The target is an IS200/IS605 family transposase from Weissella confusa.

Target sequence: MLVIATYSRIHTIEPIKARSFVYSTTYHLVWTTKYRREVFTTDKLSQDMQDILLQTAQEKEIDIQGIEVMPDHIHVMASFSPRLSISLVMNYLKGIGSRRWGIMHPETKKILWNGSLFSHSYFVSTVGEMTKATVEKYIQDQKKK

Starting binder sequence: MRRPDDDDDDDMLDLARFLLRALPGEDARIYRDESNPNGDIGFEMPTNPEGAPAFREALERWFAARR

Computed backbone of the complex, before any changes:
């Protein structure tokens, strides 16, 4: 159990030591535009979304280690404090990102039929241990519905 | 024209199944995010560092197949 959150109130000690032991898990986050519409079709549009996501991440203490904005989907490699759930991080990136995009690029509303920029779902991959049996059980449970 | 409101969740389930076949040495966890009234679906597939390039390649292959 990694309650690395032994963040008691500290007298400022070495920030480097505090930085080095907190969260080593890197997440590969992937999500798509609504209906896989091609929204980010130029280098400028792609860069503008990258900038929005980088700024949002900085504001929310999400460490983006890699980012790629494709025309209809986005890859982010990130790490963050265990106090942030993946769901909350996705809400920040997709929700704030979508709002700021709509302000910066209102002309893209037409290709979205005035709907949401991003789909509801997301895909996450983590570096870590998980067994094939766990996945197979989950899939079987989904099929029984 | 296709029904726009049904496709998103089915696409992510299809992606998860594709990745499980394309990356037989990788494990995954699939869960529903029940904290969201809209029922967002999270798909978690852990990869070790050695598997990261294969995961990325398989992911892009799936996206390309949709054209």
């Amino acid at each position: 159990m990694l309650v690395i959150a032994t963040y008691s109130r500290i007298h400022t000690i070495e920030p480097i030591k505090a930085r080095s032991f907190v969260y080593s898990t890197t997440y590969h986050l992937v999500w798509t535009t609504k209906y896989r519409r091609e929204v980010f079709t130029t280098d400028k549009l792609s860069q503008d979304m990258q900038d929005i996501l980088l700024q949002t991440a900085q504001e929310k203490e999400i460490d983006i280690q890699g980012i790629e904005v494709m025309p209809d989907h986005i890859h982010v490699m990130a790490s963050f404090s265990p106090r942030l759930s993946i769901s909350l991080v996705m809400n920040y990136l997709k929700g704030i990102g979508s709002r700021r995009w709509g302000i910066m690029h209102p002309e893209t509303k037409k290709i979205l039929w005035n709907g949401s920029l991003f789909s509801h779902s997301y895909f996450v991959s983590t570096v870590g241990e998980m067994t094939k049996a766990t996945v197979e059980k989950y899939i079987q449970d989904q099929k029984k519905k | 024209m296709r029904r726009p409101d049904d496709d998103d969740d089915d696409d992510m389930l299809d992606l998860a199944r594709f990745l499980l076949r394309a990356l037989p040495g990788e494990d995954a966890r699939i869960y529903r995010d029940e904290s969201n009234p809209n029922g967002d679906i999270g798909f978690e597939m852990p990869t070790n560092p050695e598997g990261a390039p294969a995961f990325r390649e398989a992911l892009e292959r799936w996206f390309a197949a949709r054209r």

All structures and binding effects described here are computed rather than measured, so however plausible, they remain predictions.

## Variant 1: D5E and I41R

For the D5E and I41R variant, the predicted strength of binding persists, and the starting design remains the template, the best design so far. On the binder's second strand, Arg41 keeps the backbone hydrogen bond from Ile41 to target Tyr122 and adds one to His120. Loop residue 5 merely grazes the target either way, while binder Pro4 loses contact with target Tyr35.

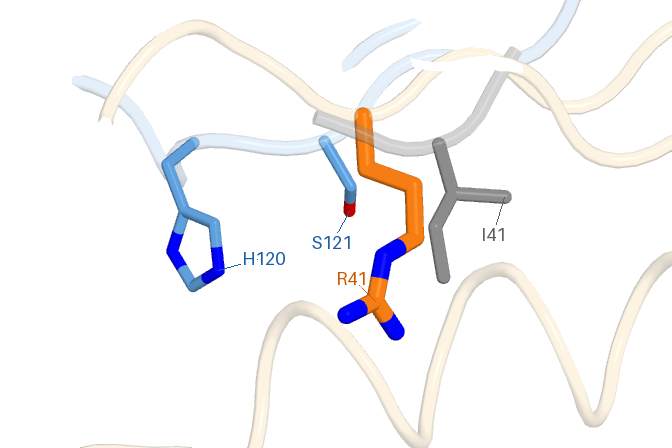
I41R near target His120 and Ser121, with the old side chain in gray, the new one in orange and target residues in blue. These views use one predicted model apiece and draw its polar contacts as dashes; the text follows the consensus of the predictions, so the two can differ.

## Variant 2: D11E, I41N and F55I

Predicted affinity after D11E, I41N and F55I is essentially unchanged, and the template stays. In the binder's second helix, Phe55 rests against target His28, Phe123 and Ser125; in the shifted pose, Ile55 retains only Phe123. A smaller hydrophobic group thus seems tolerable. Asn41 preserves the backbone bond to target Tyr122, and residue 11 still only skims target Arg36.

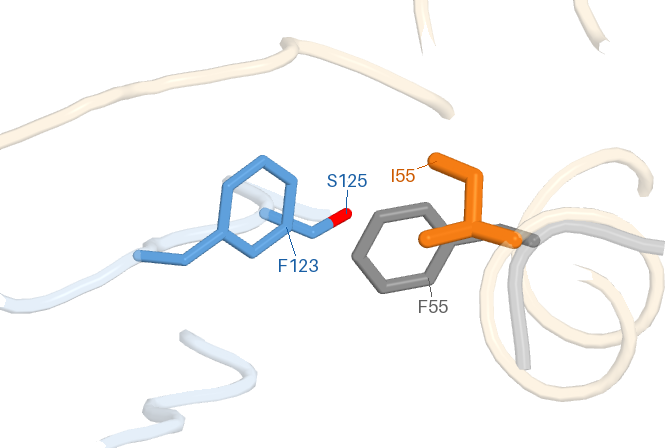
F55I beside target Phe123 and Ser125, with the old binder laid onto the new pose.

## Variant 3: T47Q

With T47Q in place, the binder is predicted to match the template, which is retained. Thr47, on the second strand, hydrogen-bonds to target Ser125 and the backbone of Thr126, whereas Gln47 scarcely reaches Thr126. The binder repositions, bringing its Ala52 against target Thr134 and its Arg56 against Tyr138, which may offset the loss.

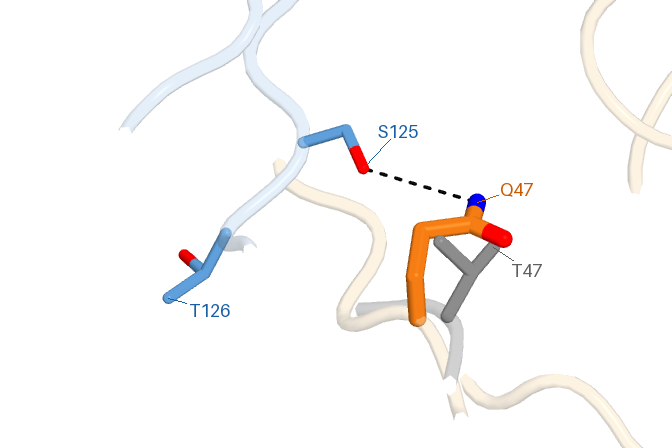
T47Q beside target Ser125 and Thr126, with the old binder laid onto the new pose.

## Variant 4: D27Y, D40H and R56H

Modelled binding under D27Y, D40H and R56H is preserved, and the template is unchanged. In the second helix, His56 gives up the salt bridge between Arg56 and target Glu68 but lies against His28 and His75, suggesting that the charge pair is dispensable here. Binder His40 exchanges packing on target Tyr122 for a backbone bond to His120. Loop position 27 has no lasting contact in either form.

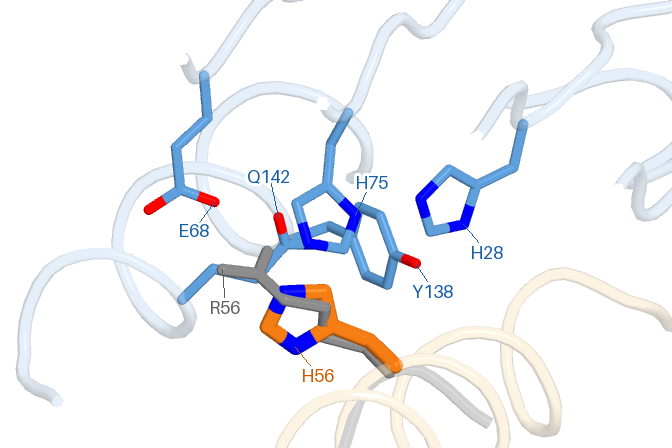
R56H among target His28, Glu68 and His75, with the old binder laid onto the new pose.

## Variant 5: P49E and F55Y

For the P49E and F55Y variant, the computed strength of binding holds steady, and neither substitution is kept. Binder Tyr55 retains the ring packing of Phe55 and adds a hydrogen bond to target His28, presumably through its hydroxyl. Earlier in that helix, Glu49 meets target Met130 and Thr131, where Pro49 met Val127. Binder Asp8 loses its salt bridge to target Lys34, so gains and losses may cancel.

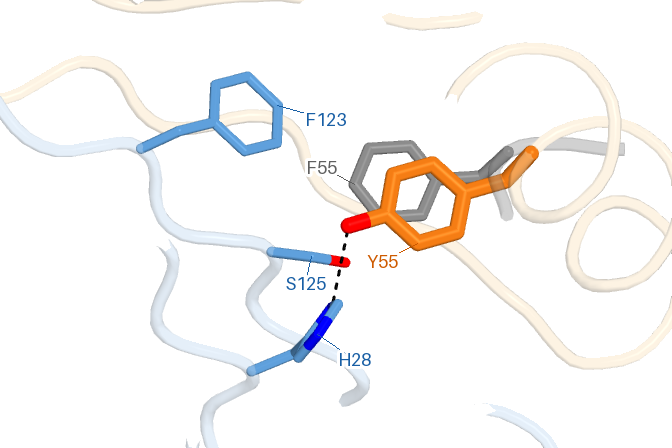
F55Y against target His28, Phe123 and Ser125, with the old binder laid onto the new pose.

## Variant 6: F63N

Predicted affinity after F63N is greatly reduced, and the substitution is discarded. Phe63, late in the second helix, packs against target Val30, Thr32, Arg36 and His73. The variant has no reliable pose, so its contacts cannot be read. A small polar amide probably cannot replace the broad nonpolar surface of the ring, and as the sole change it marks this position as an anchor.

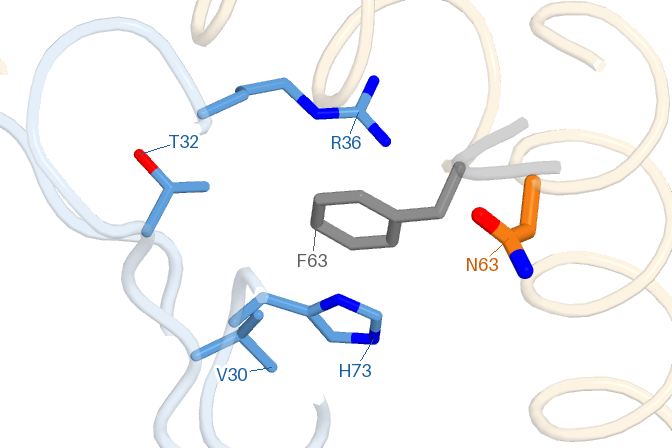
F63N near target Val30, Thr32, Arg36 and His73, with the variant laid onto the earlier design's pose.

## Variant 7: D40H and E44A

With D40H and E44A in place, the binder is expected to perform about as well as the template, which stays. Both sit on the second strand. His40 lies against target His120 and Tyr122, as Asp40 does. Ala44 loses the hydrogen bond from Glu44 to target Thr126 and most of its contact with Val124, suggesting that this side chain contributes little.

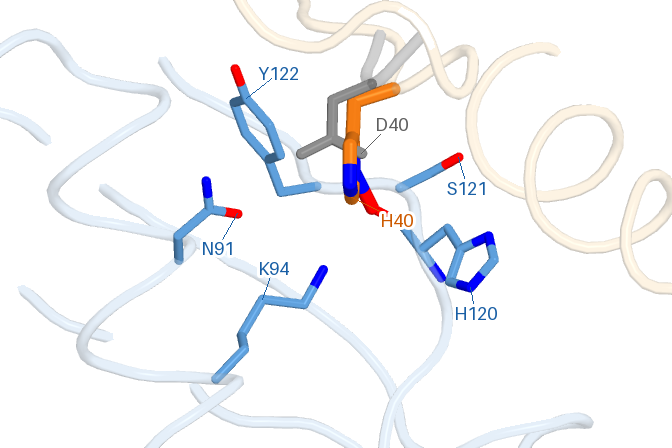
D40H near target Lys94, His120 and Tyr122, with the old binder laid onto the new pose.

## Variant 8: Y31F, F55Y and E60M

Predicted binding under Y31F, F55Y and E60M is maintained, leaving the template as it is. Binder Tyr55 again hydrogen-bonds to target His28. Further along the helix, Met60 loses the bonds from Glu60 to target His73 and His75, and on the first strand Phe31 loses the faint contacts of Tyr31. Either these losses matter little or the tyrosine at 55 compensates.

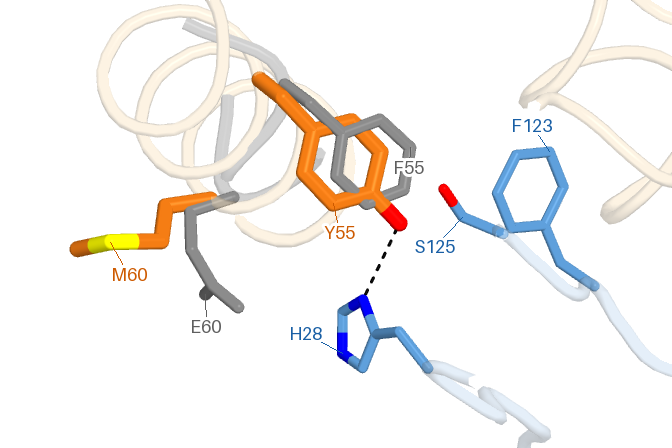
F55Y and E60M, with target His28, Phe123 and Ser125 drawn and the old binder laid onto the new pose.

## Variant 9: P24E and F43N

For the P24E and F43N variant, the predicted strength of binding shrinks sharply, and both are dropped. No dependable pose emerges. Binder Pro24 lies in a loop without steady target contact, whereas Phe43 pairs its backbone with target Tyr122 and Val124 and sets its ring against Phe123. Losing that ring is the likelier cause, although removing proline could also disturb the fold.

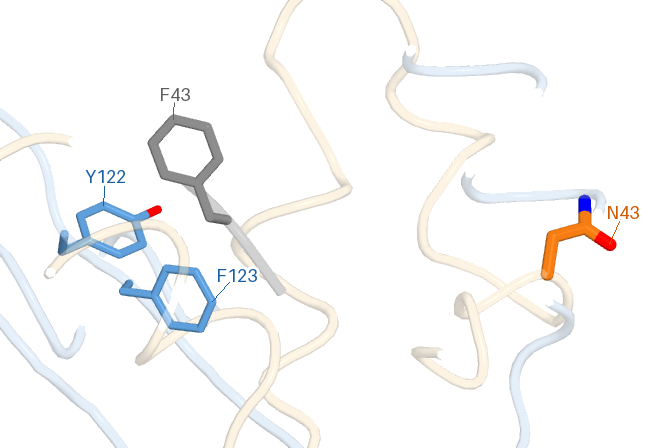
F43N near target Tyr122 and Phe123, with the variant laid onto the earlier design's pose.

## Variant 10: L15S and F55V

Computed affinity after L15S and F55V is reduced, and the template stands. Binder Leu15, in the first helix, and Phe55, in the second, both contact target Phe123. The variant's pose is uncertain, but shrinking both side chains plausibly leaves that ring poorly covered. The earlier tolerance of Ile55 points toward Ser15, though valine is smaller still and may share the cost.

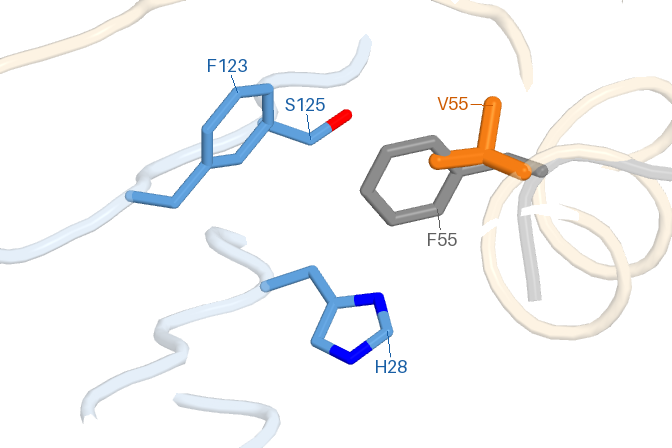
F55V near target His28, Phe123 and Ser125, with the variant laid onto the earlier design's pose.

## Variant 11: I41L

With I41L in place, the binder is predicted to outperform the template by a wide margin, and it becomes the new template. Leu41 keeps the backbone bond to target Tyr122, adds one to His120 and packs against Ser121. As the pose adjusts, binder Asp33 engages target Tyr122 and binder Ser35 bonds to target Ser87.

Arg41 also bonded to His120, with no overall gain in its variant, so that bond is unlikely to be the whole explanation. Leucine branches further from the backbone than isoleucine, and this shape may seat the strand more snugly.

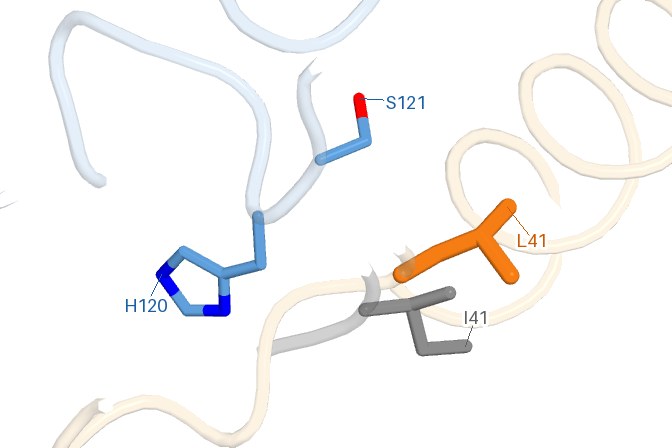
I41L beside target His120 and Ser121, with the old binder laid onto the new pose.

## Variant 12: P46H and E60S

Modelled binding under P46H and E60S is severely impaired, and the I41L template is retained. On the second strand, His46 hydrogen-bonds to target Thr126, which Pro46 only brushes. Ser60 loses the bonds from Glu60 to target His73 and His75. Met60 lost them too without evident cost, so the decline may instead reflect the newer template, serine's weaker helix preference or His46 itself.

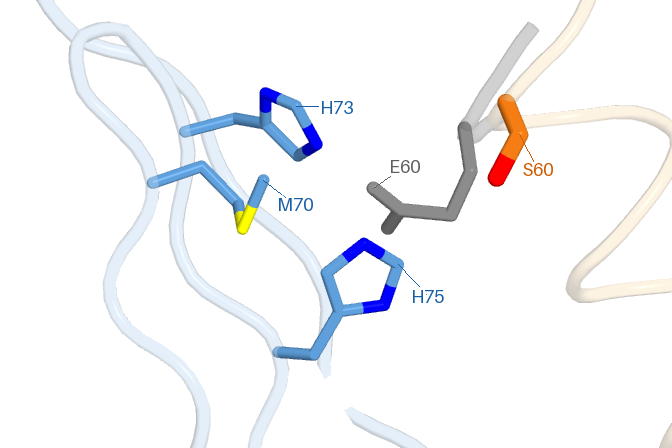
E60S near target Met70, His73 and His75.

## Variant 13: M1I and L19V

For the M1I and L19V variant, the expected strength of binding falls steeply, and neither is adopted. The variant cannot be placed with confidence. The binder's terminal Met1 has no stable target contact, but Leu19 in the first helix lies against target Phe123. Valine is shorter and less suited to helices, making L19V the more probable, though unproven, cause.

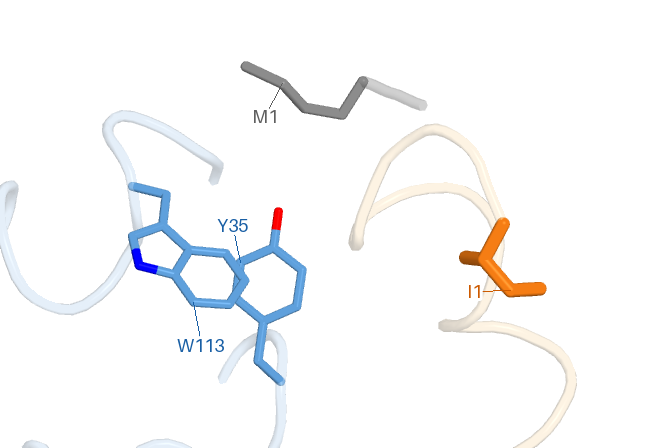
M1I near target Tyr35 and Trp113, with the variant laid onto the earlier design's pose.

## Variant 14: L15A and D33E

Predicted affinity after L15A and D33E is much lower, so the template stays. Binder Ala15 still touches target Phe123, but offers less surface than leucine. On the first strand, Glu33 rests against target Ser87 without the hydrogen bonds that Asp33 makes to Ser87 and Tyr122. The pose moves, and binder Asp11 loses its salt bridge to target Arg36. Weaker packing and an overlong acid could each contribute.

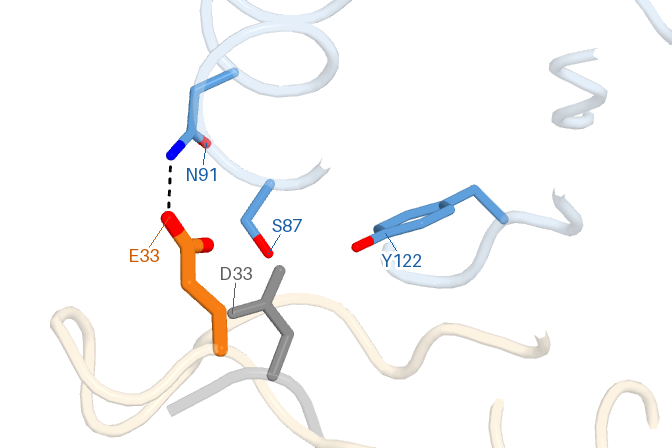
D33E near target Ser87, Asn91 and Tyr122.

## Variant 15: R56G and F63H

With R56G and F63H in place, the binder is predicted to underperform the template badly, and both are rejected. No trustworthy pose is obtained. Glycine removes the side chain that meets target His28 and Glu68, and may loosen the second helix. Histidine is smaller and more polar than Phe63, which contacts target Thr32, Arg36, Asp72 and His73. The result agrees with F63N but does not separate the substitutions.

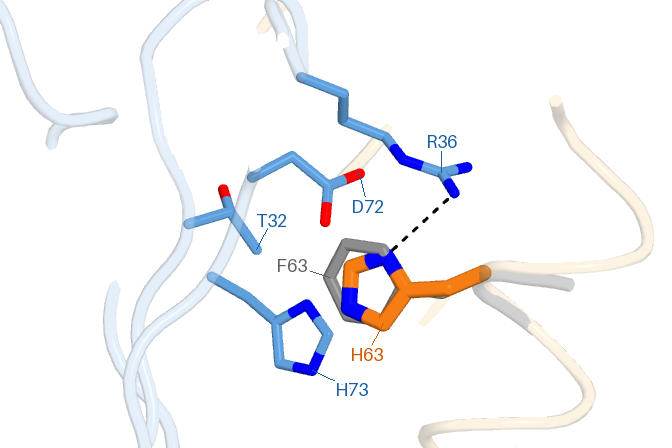
F63H near target Thr32, Arg36, Asp72 and His73.

## Variant 16: T47I

Computed binding under T47I is strongly impaired, and Thr47 is kept. Ile47 retains the backbone bond to target Thr126 but loses packing on Val127. In the altered pose, binder Asp8, Asp11 and Met12 lose interactions with target Ser119, Arg36 and Thr32, respectively. Since glutamine was tolerated in the starting design, this position may prefer a polar group, although the local contacts do not explain so large an effect.

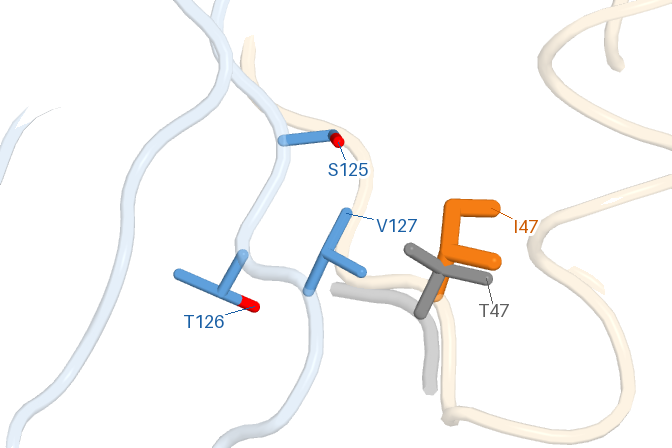
T47I beside target Ser125, Thr126 and Val127.

## Variant 17: N36T and G42V

For the N36T and G42V variant, the predicted strength of binding grows, and both enter the template. Binder Val42 packs against target Tyr122, which Gly42 hardly reaches, and valine also favors strand geometry. Loop residue Thr36 remains marginal near target Ser87. Binder Asn38 gains a bond to target His120, while binder Tyr31 and Asp33 lose some contact with Tyr122. Val42 is the likelier contributor, but is not tested alone.

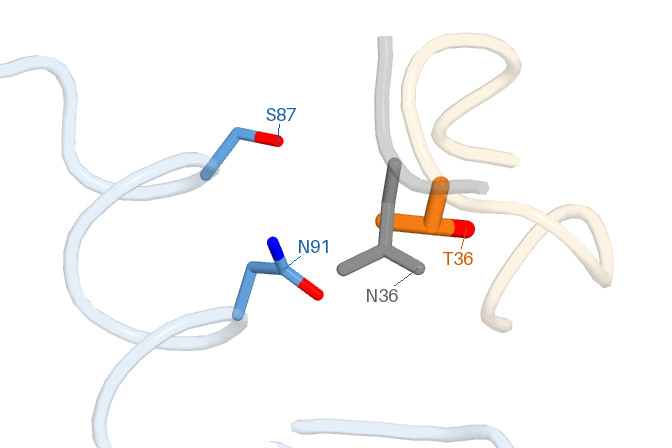
N36T near target Ser87 and Asn91.

## Variant 18: R3E, P46V and L59I

Predicted affinity after R3E, P46V and L59I is improved, and all are carried forward. In the second helix, Ile59 keeps the contact of Leu59 with target Val30 and also reaches His75. Binder Val46 still only skims target Thr126, but may suit the strand better than proline. Glu3 abandons the packing of Arg3 on target Tyr35 and Trp113. The contacts do not establish which substitution is responsible.

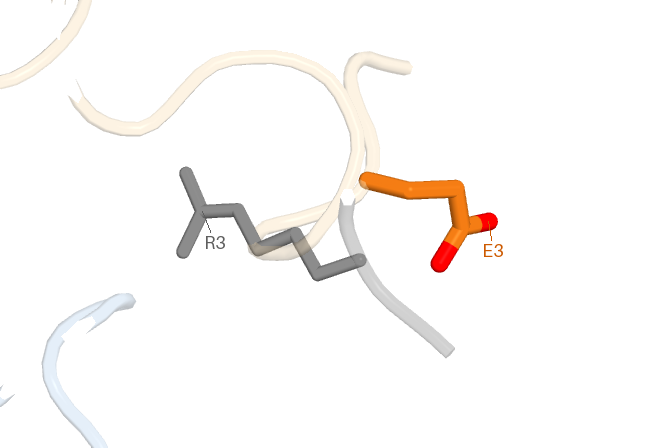
R3E, with the old binder laid onto the new pose and no target residue close enough to draw.

## Variant 19: G39N

With G39N in place, the binder is expected to match the template, and the substitution is not kept. Neither residue at this binder loop position makes persistent target contact, which plausibly explains the indifference.

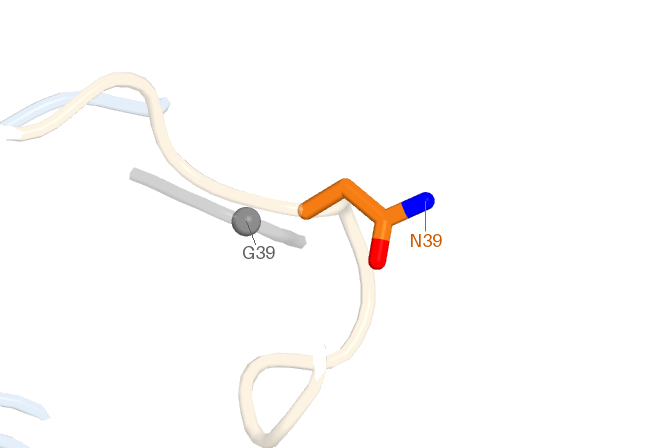
G39N, with no target residue close enough to draw.

## The final design

The best design overall is variant 18, which carries R3E, N36T, I41L, G42V, P46V and L59I. It has a confidently modelled interface and is predicted to bind far better than the starting design.

Final sequence: MREPDDDDDDDMLDLARFLLRALPGEDARIYRDESTPNGDLVFEMVTNPEGAPAFREAIERWFAARR

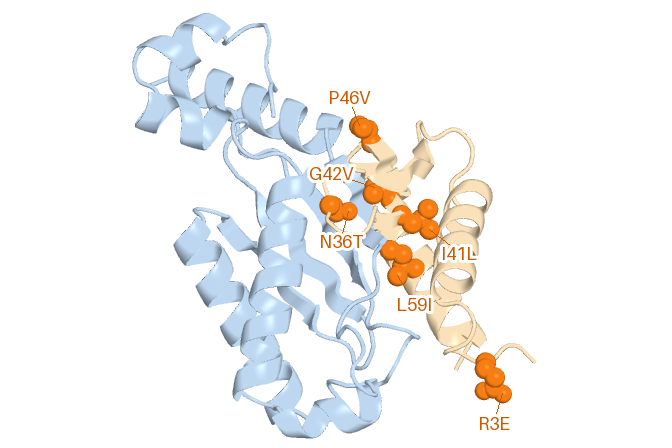
The whole final complex, with the target in pale blue, the binder in pale orange and side chains that differ from the start as orange spheres.

## What the target asks of a binder

The predictions favor a binder strand whose residues 41, 43, 45 and 47 pair through the backbone with target His120 to Thr126. Leucine at 41, against target Ser121, gives the clearest gain. Valine at 42, against Tyr122, and valine at 46 both belong to improved variants, while threonine is preferred to isoleucine at 47.

They also favor hydrophobic cover for target Phe123, supplied by binder Met12, Leu15, Leu19, Phe43 and Phe55. Position 55 accepts tyrosine or isoleucine, but variants with smaller or polar residues at 15, 19 or 43 all fare worse, though always with a second substitution present. The second helix is best served by a large nonpolar ring at 63, facing target Thr32, Arg36 and His73, and an aliphatic residue at 59, facing Val30 and His75.

Around this core, the favored design keeps a short acid at 33 for target Ser87 and Tyr122, and pairs binder Asp11, Asp40 and Arg56 with target Arg36, Lys94 and Glu68, although 40 and 56 accept histidine in the starting design. The predictions chiefly caution against trimming the hydrophobic core, placing polar residues at 63, and possibly glycine or serine at 56 and 60. An added hydrogen bond does not in itself ensure better predicted binding.